Design review of a minibinder against a polyketide synthase carrier domain

The target is the carrier domain of highly reducing polyketide synthase 40 from Fusarium pseudograminearum. Its binding site spans helices and loops, with hydrophobic side chains set among charged ones.

Target sequence: EALDAVGQAVLAELSKLTVTPVDRILPHRTLDSYGVDSLVAVELRNWVVAIVAADLSLLLIRESRSIEELIHLVAGKS

Starting binder, 85 residues: PSLRERRLVSFIAPLRDYIAANLEKVNEPAFVAELEDMRDRAARRAARETGDDYDDVLREFSYHFERLLRRFRVAYAEEEAARNQ

Structure prediction before any mutation:
């Protein structure tokens, strides 16, 4: 599905940024549990703006409680 | 993002790419020394550009550097374990 494509792209970028194999990134887990601190959040937003062409704020990224929620936000802004 | 966040990204993003391209060297002391030199030079440049105290910038850069290196060392160890299966 179209939403799956955005989700896969987000997971791939998160995998790179956190040095975590994509198959170990569980959608229901918190971003913090994968080491997404303020720096990684900035890097992720830069990627979303540049590649996905979506205007997602740092605040929304930092307030996401799960990777699933983050993917939903990115897809909704794309 | 803030100026502080932008200078951190400018240091960390290329460092991540470099370590990823040289993953097999992540435990070699000479490679780590090269990375530390990259960190020191980046911190000096950032401090100069922003007028911030070099020791403070270096402390911040070192915090993120050590976390990144640790994650790559774990990733490399896991790859080695899988290969030996």

The binder's first helix lies along target Leu39, Val42 and Glu43 and reaches Lys16 and Leu17. Its third helix meets target Leu39, the loops around Val19 and Asp37, and Arg24. All structures here, and all verdicts on binding, are computed rather than measured. Each candidate is made from the best design so far, called the working design, and compared with it.

The first candidate combines p.Val9Ala, p.Arg67Trp and p.Glu78Arg. Binder Val9 rests against target Leu39 and Glu43, while Arg67 and Glu78 form salt bridges to target Asp37 and Arg24, respectively. With these swaps, the binder is predicted to grip far more loosely, and no reliable complex emerges. Lost packing and broken charge pairs could both contribute.

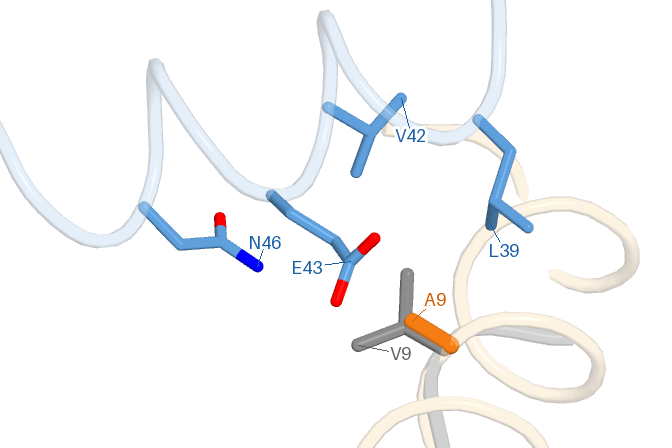
The p.Val9Ala swap overlaid on the earlier pose, with the old side chain gray, the new one orange, and target Leu39, Val42, Glu43 and Asn46 blue. Dashes in these pictures mark polar contacts in a single prediction; only those that persist from model to model count as bonds in the text.

Next come p.Glu5His, p.Arg67Val and p.Arg71Ala. Binder Glu5 touches target Val42 and pairs with target Arg62, and binder Arg67 pairs with target Asp37. Binder Arg71 lies against target Thr18 and Val19, hydrogen bonding to Thr20 and the backbones of Thr18 and Tyr34. The computed change in binding is a large decrease. The binder cannot be placed with confidence, plausibly because so much polar anchoring goes at once.

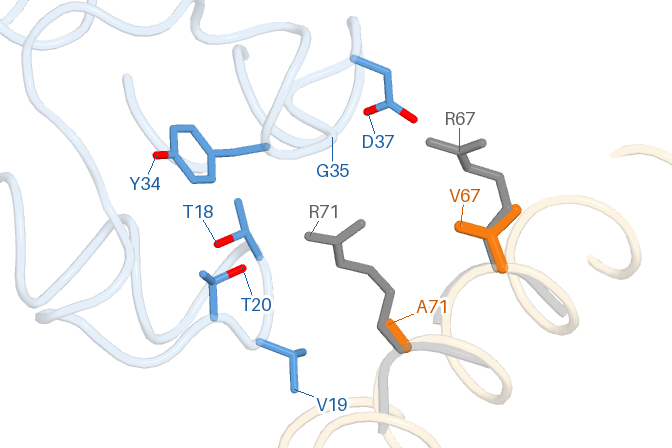
The p.Arg71Ala and p.Arg67Val swaps overlaid on the earlier pose, near target Thr18, Val19, Thr20, Tyr34 and Asp37.

The swap p.Val9Ile enlarges the side chain facing target Leu39 and Glu43. Predicted affinity goes up. Isoleucine keeps those neighbours and adds target Val42, suggesting that its extra carbon fills space along the target helix. This becomes the working design.

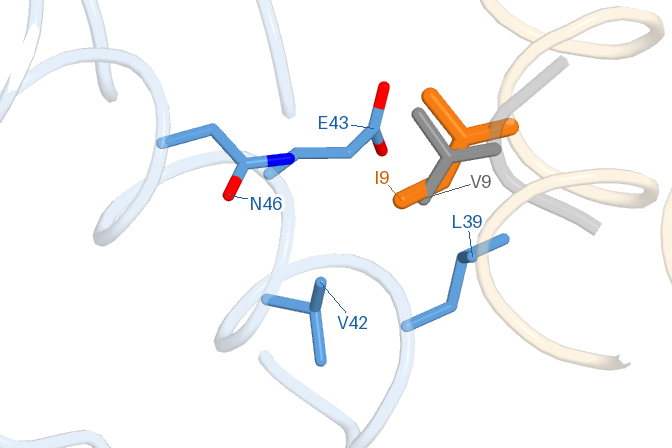
The p.Val9Ile swap beside target Leu39, Val42, Glu43 and Asn46.

In the first helix, p.Arg6Gln replaces a residue with no lasting target contact. Carrying it, the binder is improved in modelled binding, and the swap is kept. Glutamine has no lasting contact either, so the contacts do not explain the gain.

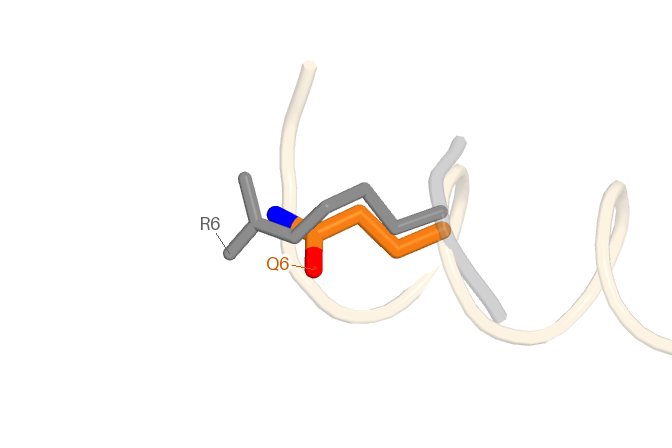
The p.Arg6Gln swap, with no target residue near enough to draw.

Another candidate joins p.Pro1Ser, p.Ala13Ser and p.Ala75Arg. Binder Pro1, in the terminal loop, touches target Val42, while Ala13 and Ala75 only graze target Glu43 and Val19, respectively. Once the swaps are made, the binder is expected to grip more tightly, and all three are carried forward. Ser1 lets go of the target and Ser13 stays marginal, but Arg75 lies across target Val19 and Pro21. Binder Glu5 and Ile12 regain contact with target Val42 and Leu39, and binder Arg16 adds a hydrogen bond to the target Leu17 backbone. The long reach of Arg75 may help, though no swap is tested alone.

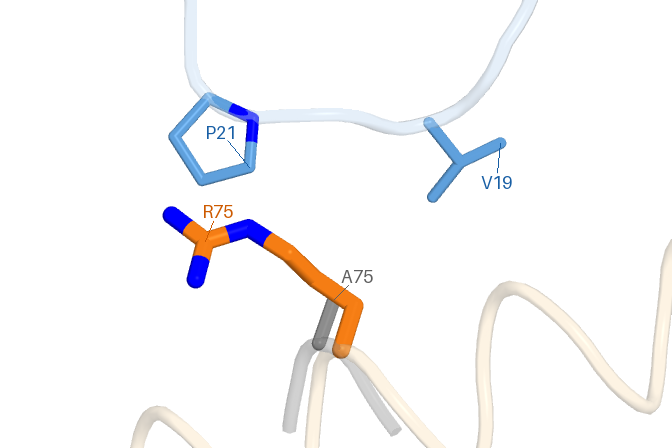
The p.Ala75Arg swap beside target Val19 and Pro21.

The swaps p.Glu5Ile, p.Ile9His and p.Arg16Ile all fall in the first helix. Glu5 touches target Val42, and Ile9 covers target Leu39, Val42 and Glu43. Arg16 meets target Lys16 and Leu17 and forms a salt bridge to Glu43. A large decrease in binding is predicted, with no dependable pose. Losing that bridge and putting polar histidine against hydrophobic residues are both possible causes.

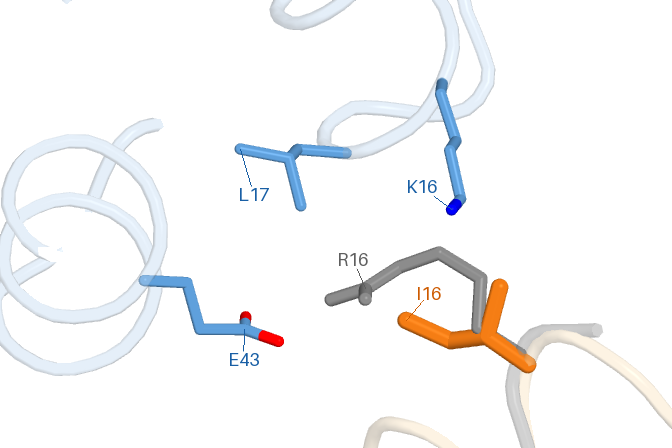
The p.Arg16Ile swap overlaid on the earlier pose, near target Lys16, Leu17 and Glu43.

In the third helix, p.Tyr63Phe removes the hydroxyl from a residue that has no consistent target partner. Modelled affinity goes down sharply. Phenylalanine merely brushes target Asp37, which does not account for the loss.

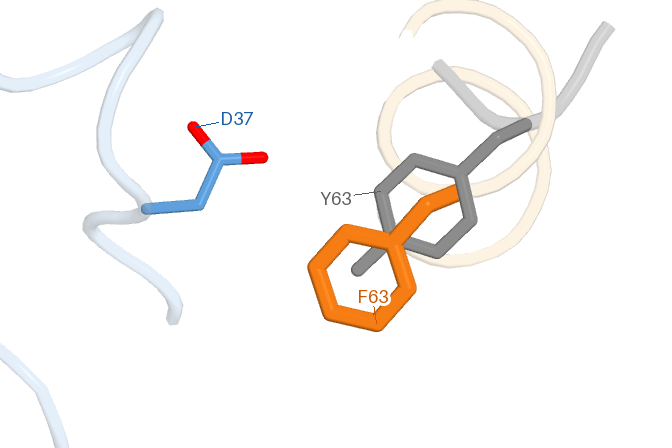
The p.Tyr63Phe swap beside target Asp37.

The swap p.Ile12Tyr puts an aromatic ring where isoleucine meets target Leu39. Carrying it, the binder is essentially unchanged in predicted binding. Tyrosine touches target Leu39 and Glu43, and binder Ser13 gains a hydrogen bond to that glutamate. The position seems to accept bulk without profiting from it, and Ile12 stays.

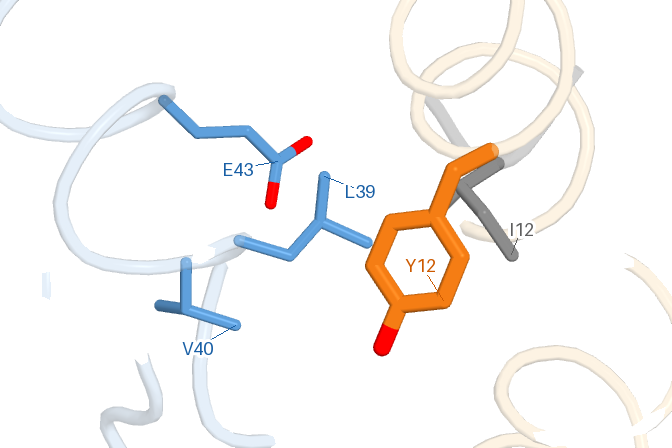
The p.Ile12Tyr swap beside target Leu39, Val40 and Glu43.

With p.Glu5Leu, the residue resting on target Val42 loses its charge. The binder is expected to grip about as tightly as the working design. Leucine only skims target Leu39 and Val42, suggesting that this edge position contributes little. The swap is not adopted.

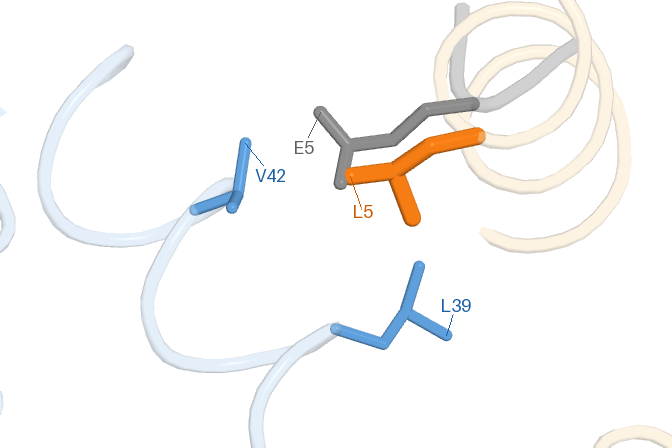
The p.Glu5Leu swap beside target Leu39 and Val42.

The next candidate carries p.Arg16Ala, p.Asp17Tyr and p.Arg75Phe. Binder Arg16 and Asp17 form salt bridges to target Glu43 and Lys16, respectively, and Arg75 covers target Val19 and Pro21. The calculation gives a large decrease in binding and no trustworthy complex. Removing the neighbouring charge pairs is a likely cause, but the effects cannot be separated.

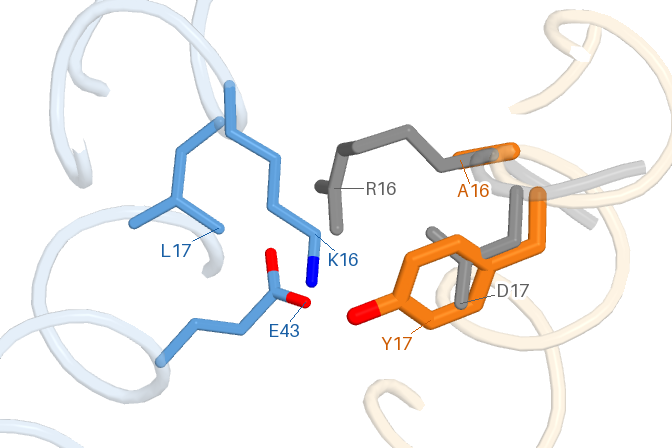
The p.Arg16Ala and p.Asp17Tyr swaps overlaid on the earlier pose, near target Lys16, Leu17 and Glu43.

The swap p.His64Tyr enlarges a third-helix ring that sits against target Leu39. Predicted affinity falls steeply. Tyrosine touches target Leu39, Val40 and Glu43, hydrogen bonding to the last. Binder Ser2 reaches target Leu58, and Glu5 moves from target Val42 to Ser38 and Leu39, but binder Leu8 and Ile12 both lose target Leu39. The larger ring appears to win its contacts at the expense of the first helix's fit.

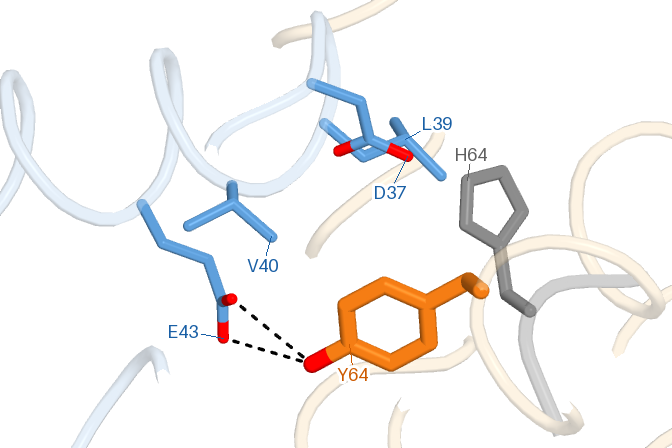
The p.His64Tyr swap beside target Asp37, Leu39, Val40 and Glu43.

In the first helix, p.Leu8Phe alters another partner of target Leu39. Carrying it, the binder is impaired in modelled binding. Phenylalanine contacts target Leu39 and Glu43, while binder Ile9 and Ile12 come away from that leucine. The ring probably crowds out its neighbours.

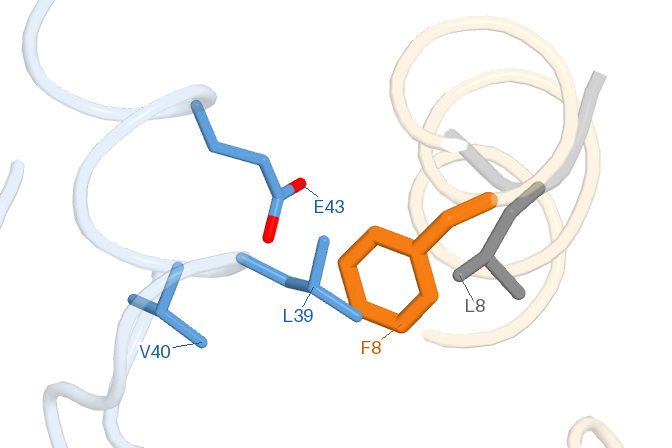
The p.Leu8Phe swap beside target Leu39, Val40 and Glu43.

On its own, p.Arg16Gly removes the side chain linking target Lys16, Leu17 and Glu43. The predicted grip is far looser, and the binder's placement becomes uncertain. Glycine may also weaken the helix, but the earlier candidates with isoleucine or alanine here are consistent with a need for arginine's contacts.

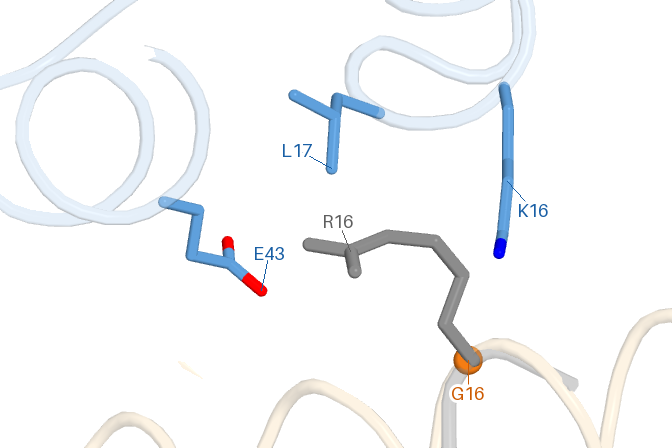
The p.Arg16Gly swap overlaid on the earlier pose, near target Lys16, Leu17 and Glu43.

The swaps p.Tyr54Leu, p.Glu66Arg and p.Arg75Ala lie in the third helix. Tyr54 and Glu66 make no sustained target contact, whereas Arg75 lies over target Val19 and Pro21. Computed binding shows a large decrease, with no credible pose. Earlier designs dock with Ala75, so its return seems an incomplete explanation, and the other swaps may disturb the binder's own fold.

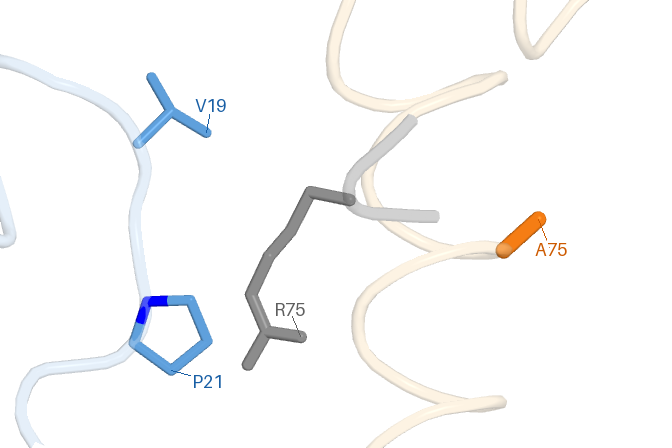
The p.Arg75Ala swap overlaid on the earlier pose, near target Val19 and Pro21.

Under p.Phe72Ile, which replaces a ring touching target Val19, predicted affinity holds about steady. Isoleucine keeps that contact, so an aromatic ring seems unnecessary. Binder Ser1, Glu5 and Gln6 pick up target Val42, Leu39 and Asn46, respectively. Perhaps offsetting this, binder Arg16 and Asp17 lose target Lys16, and Arg16 loses its hydrogen bond to target Leu17. The working design keeps Phe72.

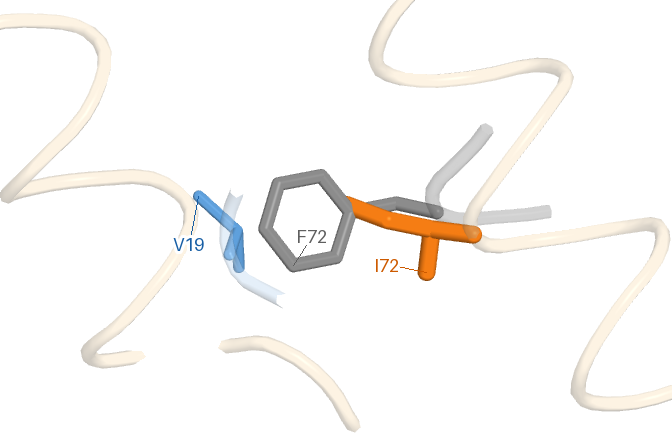
The p.Phe72Ile swap beside target Val19, with the old binder overlaid on the new pose.

The swap p.Arg71Ser shortens the residue that touches target Val19 and hydrogen bonds to Thr20 and the Thr18 and Tyr34 backbones. Carrying it, the binder is severely impaired in predicted binding. It docks differently, with serine hydrogen bonding to target Asp37. Serine presumably cannot span the groups that arginine ties together.

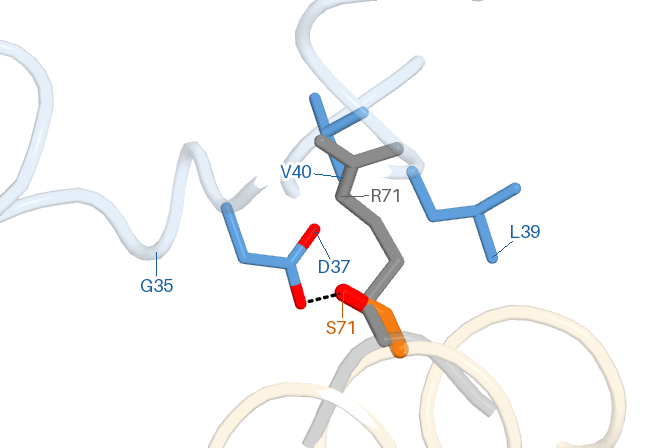
The p.Arg71Ser swap near target Gly35, Asp37, Leu39 and Val40, with the old binder overlaid on the new pose.

A further candidate combines p.Ile12Val, p.Arg71Asn and p.Phe72Val. Ile12 touches target Leu39, Arg71 holds the network just described, and Phe72 touches target Val19. The binder is expected to grip much more loosely. Both valines keep their predecessors' partners, but asparagine retains only the bond to the target Tyr34 backbone. Binder Glu5 gains target Ser38 and Leu39, and Gln6 gains target Val42, while Arg16 and Asp17 lose target Lys16 and the bond to target Leu17 disappears. The thinner network at position 71 is a plausible cause, in line with the serine result, though it is not isolated here.

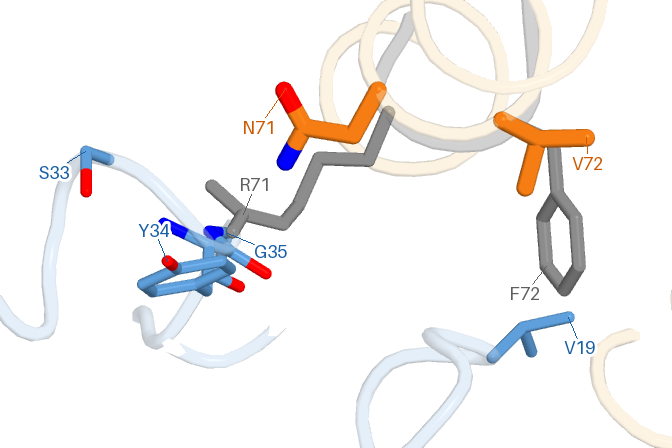
The p.Arg71Asn and p.Phe72Val swaps near target Val19, Ser33, Tyr34 and Gly35, with the old binder overlaid on the new pose.

The best design overall is the fifth candidate, carrying p.Pro1Ser, p.Arg6Gln, p.Val9Ile, p.Ala13Ser and p.Ala75Arg. It is predicted to bind far better than the starting binder, and its interface is modelled with confidence.

Final sequence: SSLREQRLISFISPLRDYIAANLEKVNEPAFVAELEDMRDRAARRAARETGDDYDDVLREFSYHFERLLRRFRVRYAEEEAARNQ

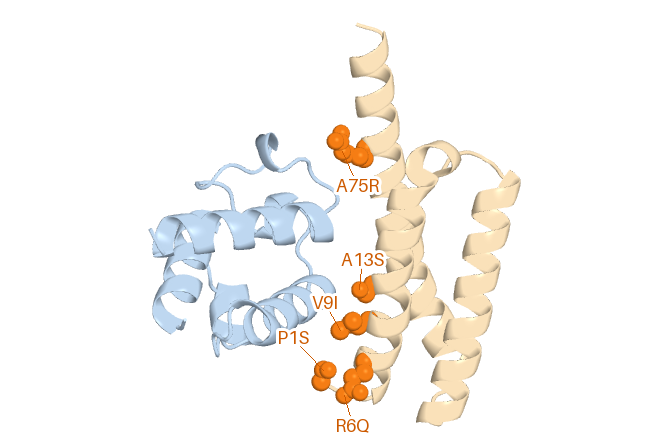
The whole final complex, with the target pale blue, the binder pale orange and the side chains that differ from the start as orange spheres.

The predictions favor a binder that fits closely around target Leu39, using leucine at position 8, isoleucine at 9, isoleucine or tyrosine at 12, and histidine at 64. They also favor long arginines at binder positions 16, to join target Glu43 and Leu17, and 71, to join target Thr18, Thr20 and Tyr34. Target Val19 accepts phenylalanine or isoleucine at binder position 72, and position 5 accepts glutamate or leucine. Binder Arg75 over target Val19 and Pro21 looks worth keeping, as do the salt bridges from binder Asp17, Arg67 and Glu78 to target Lys16, Asp37 and Arg24, although that evidence comes only from combined swaps. The predictions argue against shortening binder Arg16 or Arg71, against larger aromatic side chains at positions 8 and 64 even when they add contacts, and against assuming that a residue such as binder Tyr63 is free to change because it has no target partner.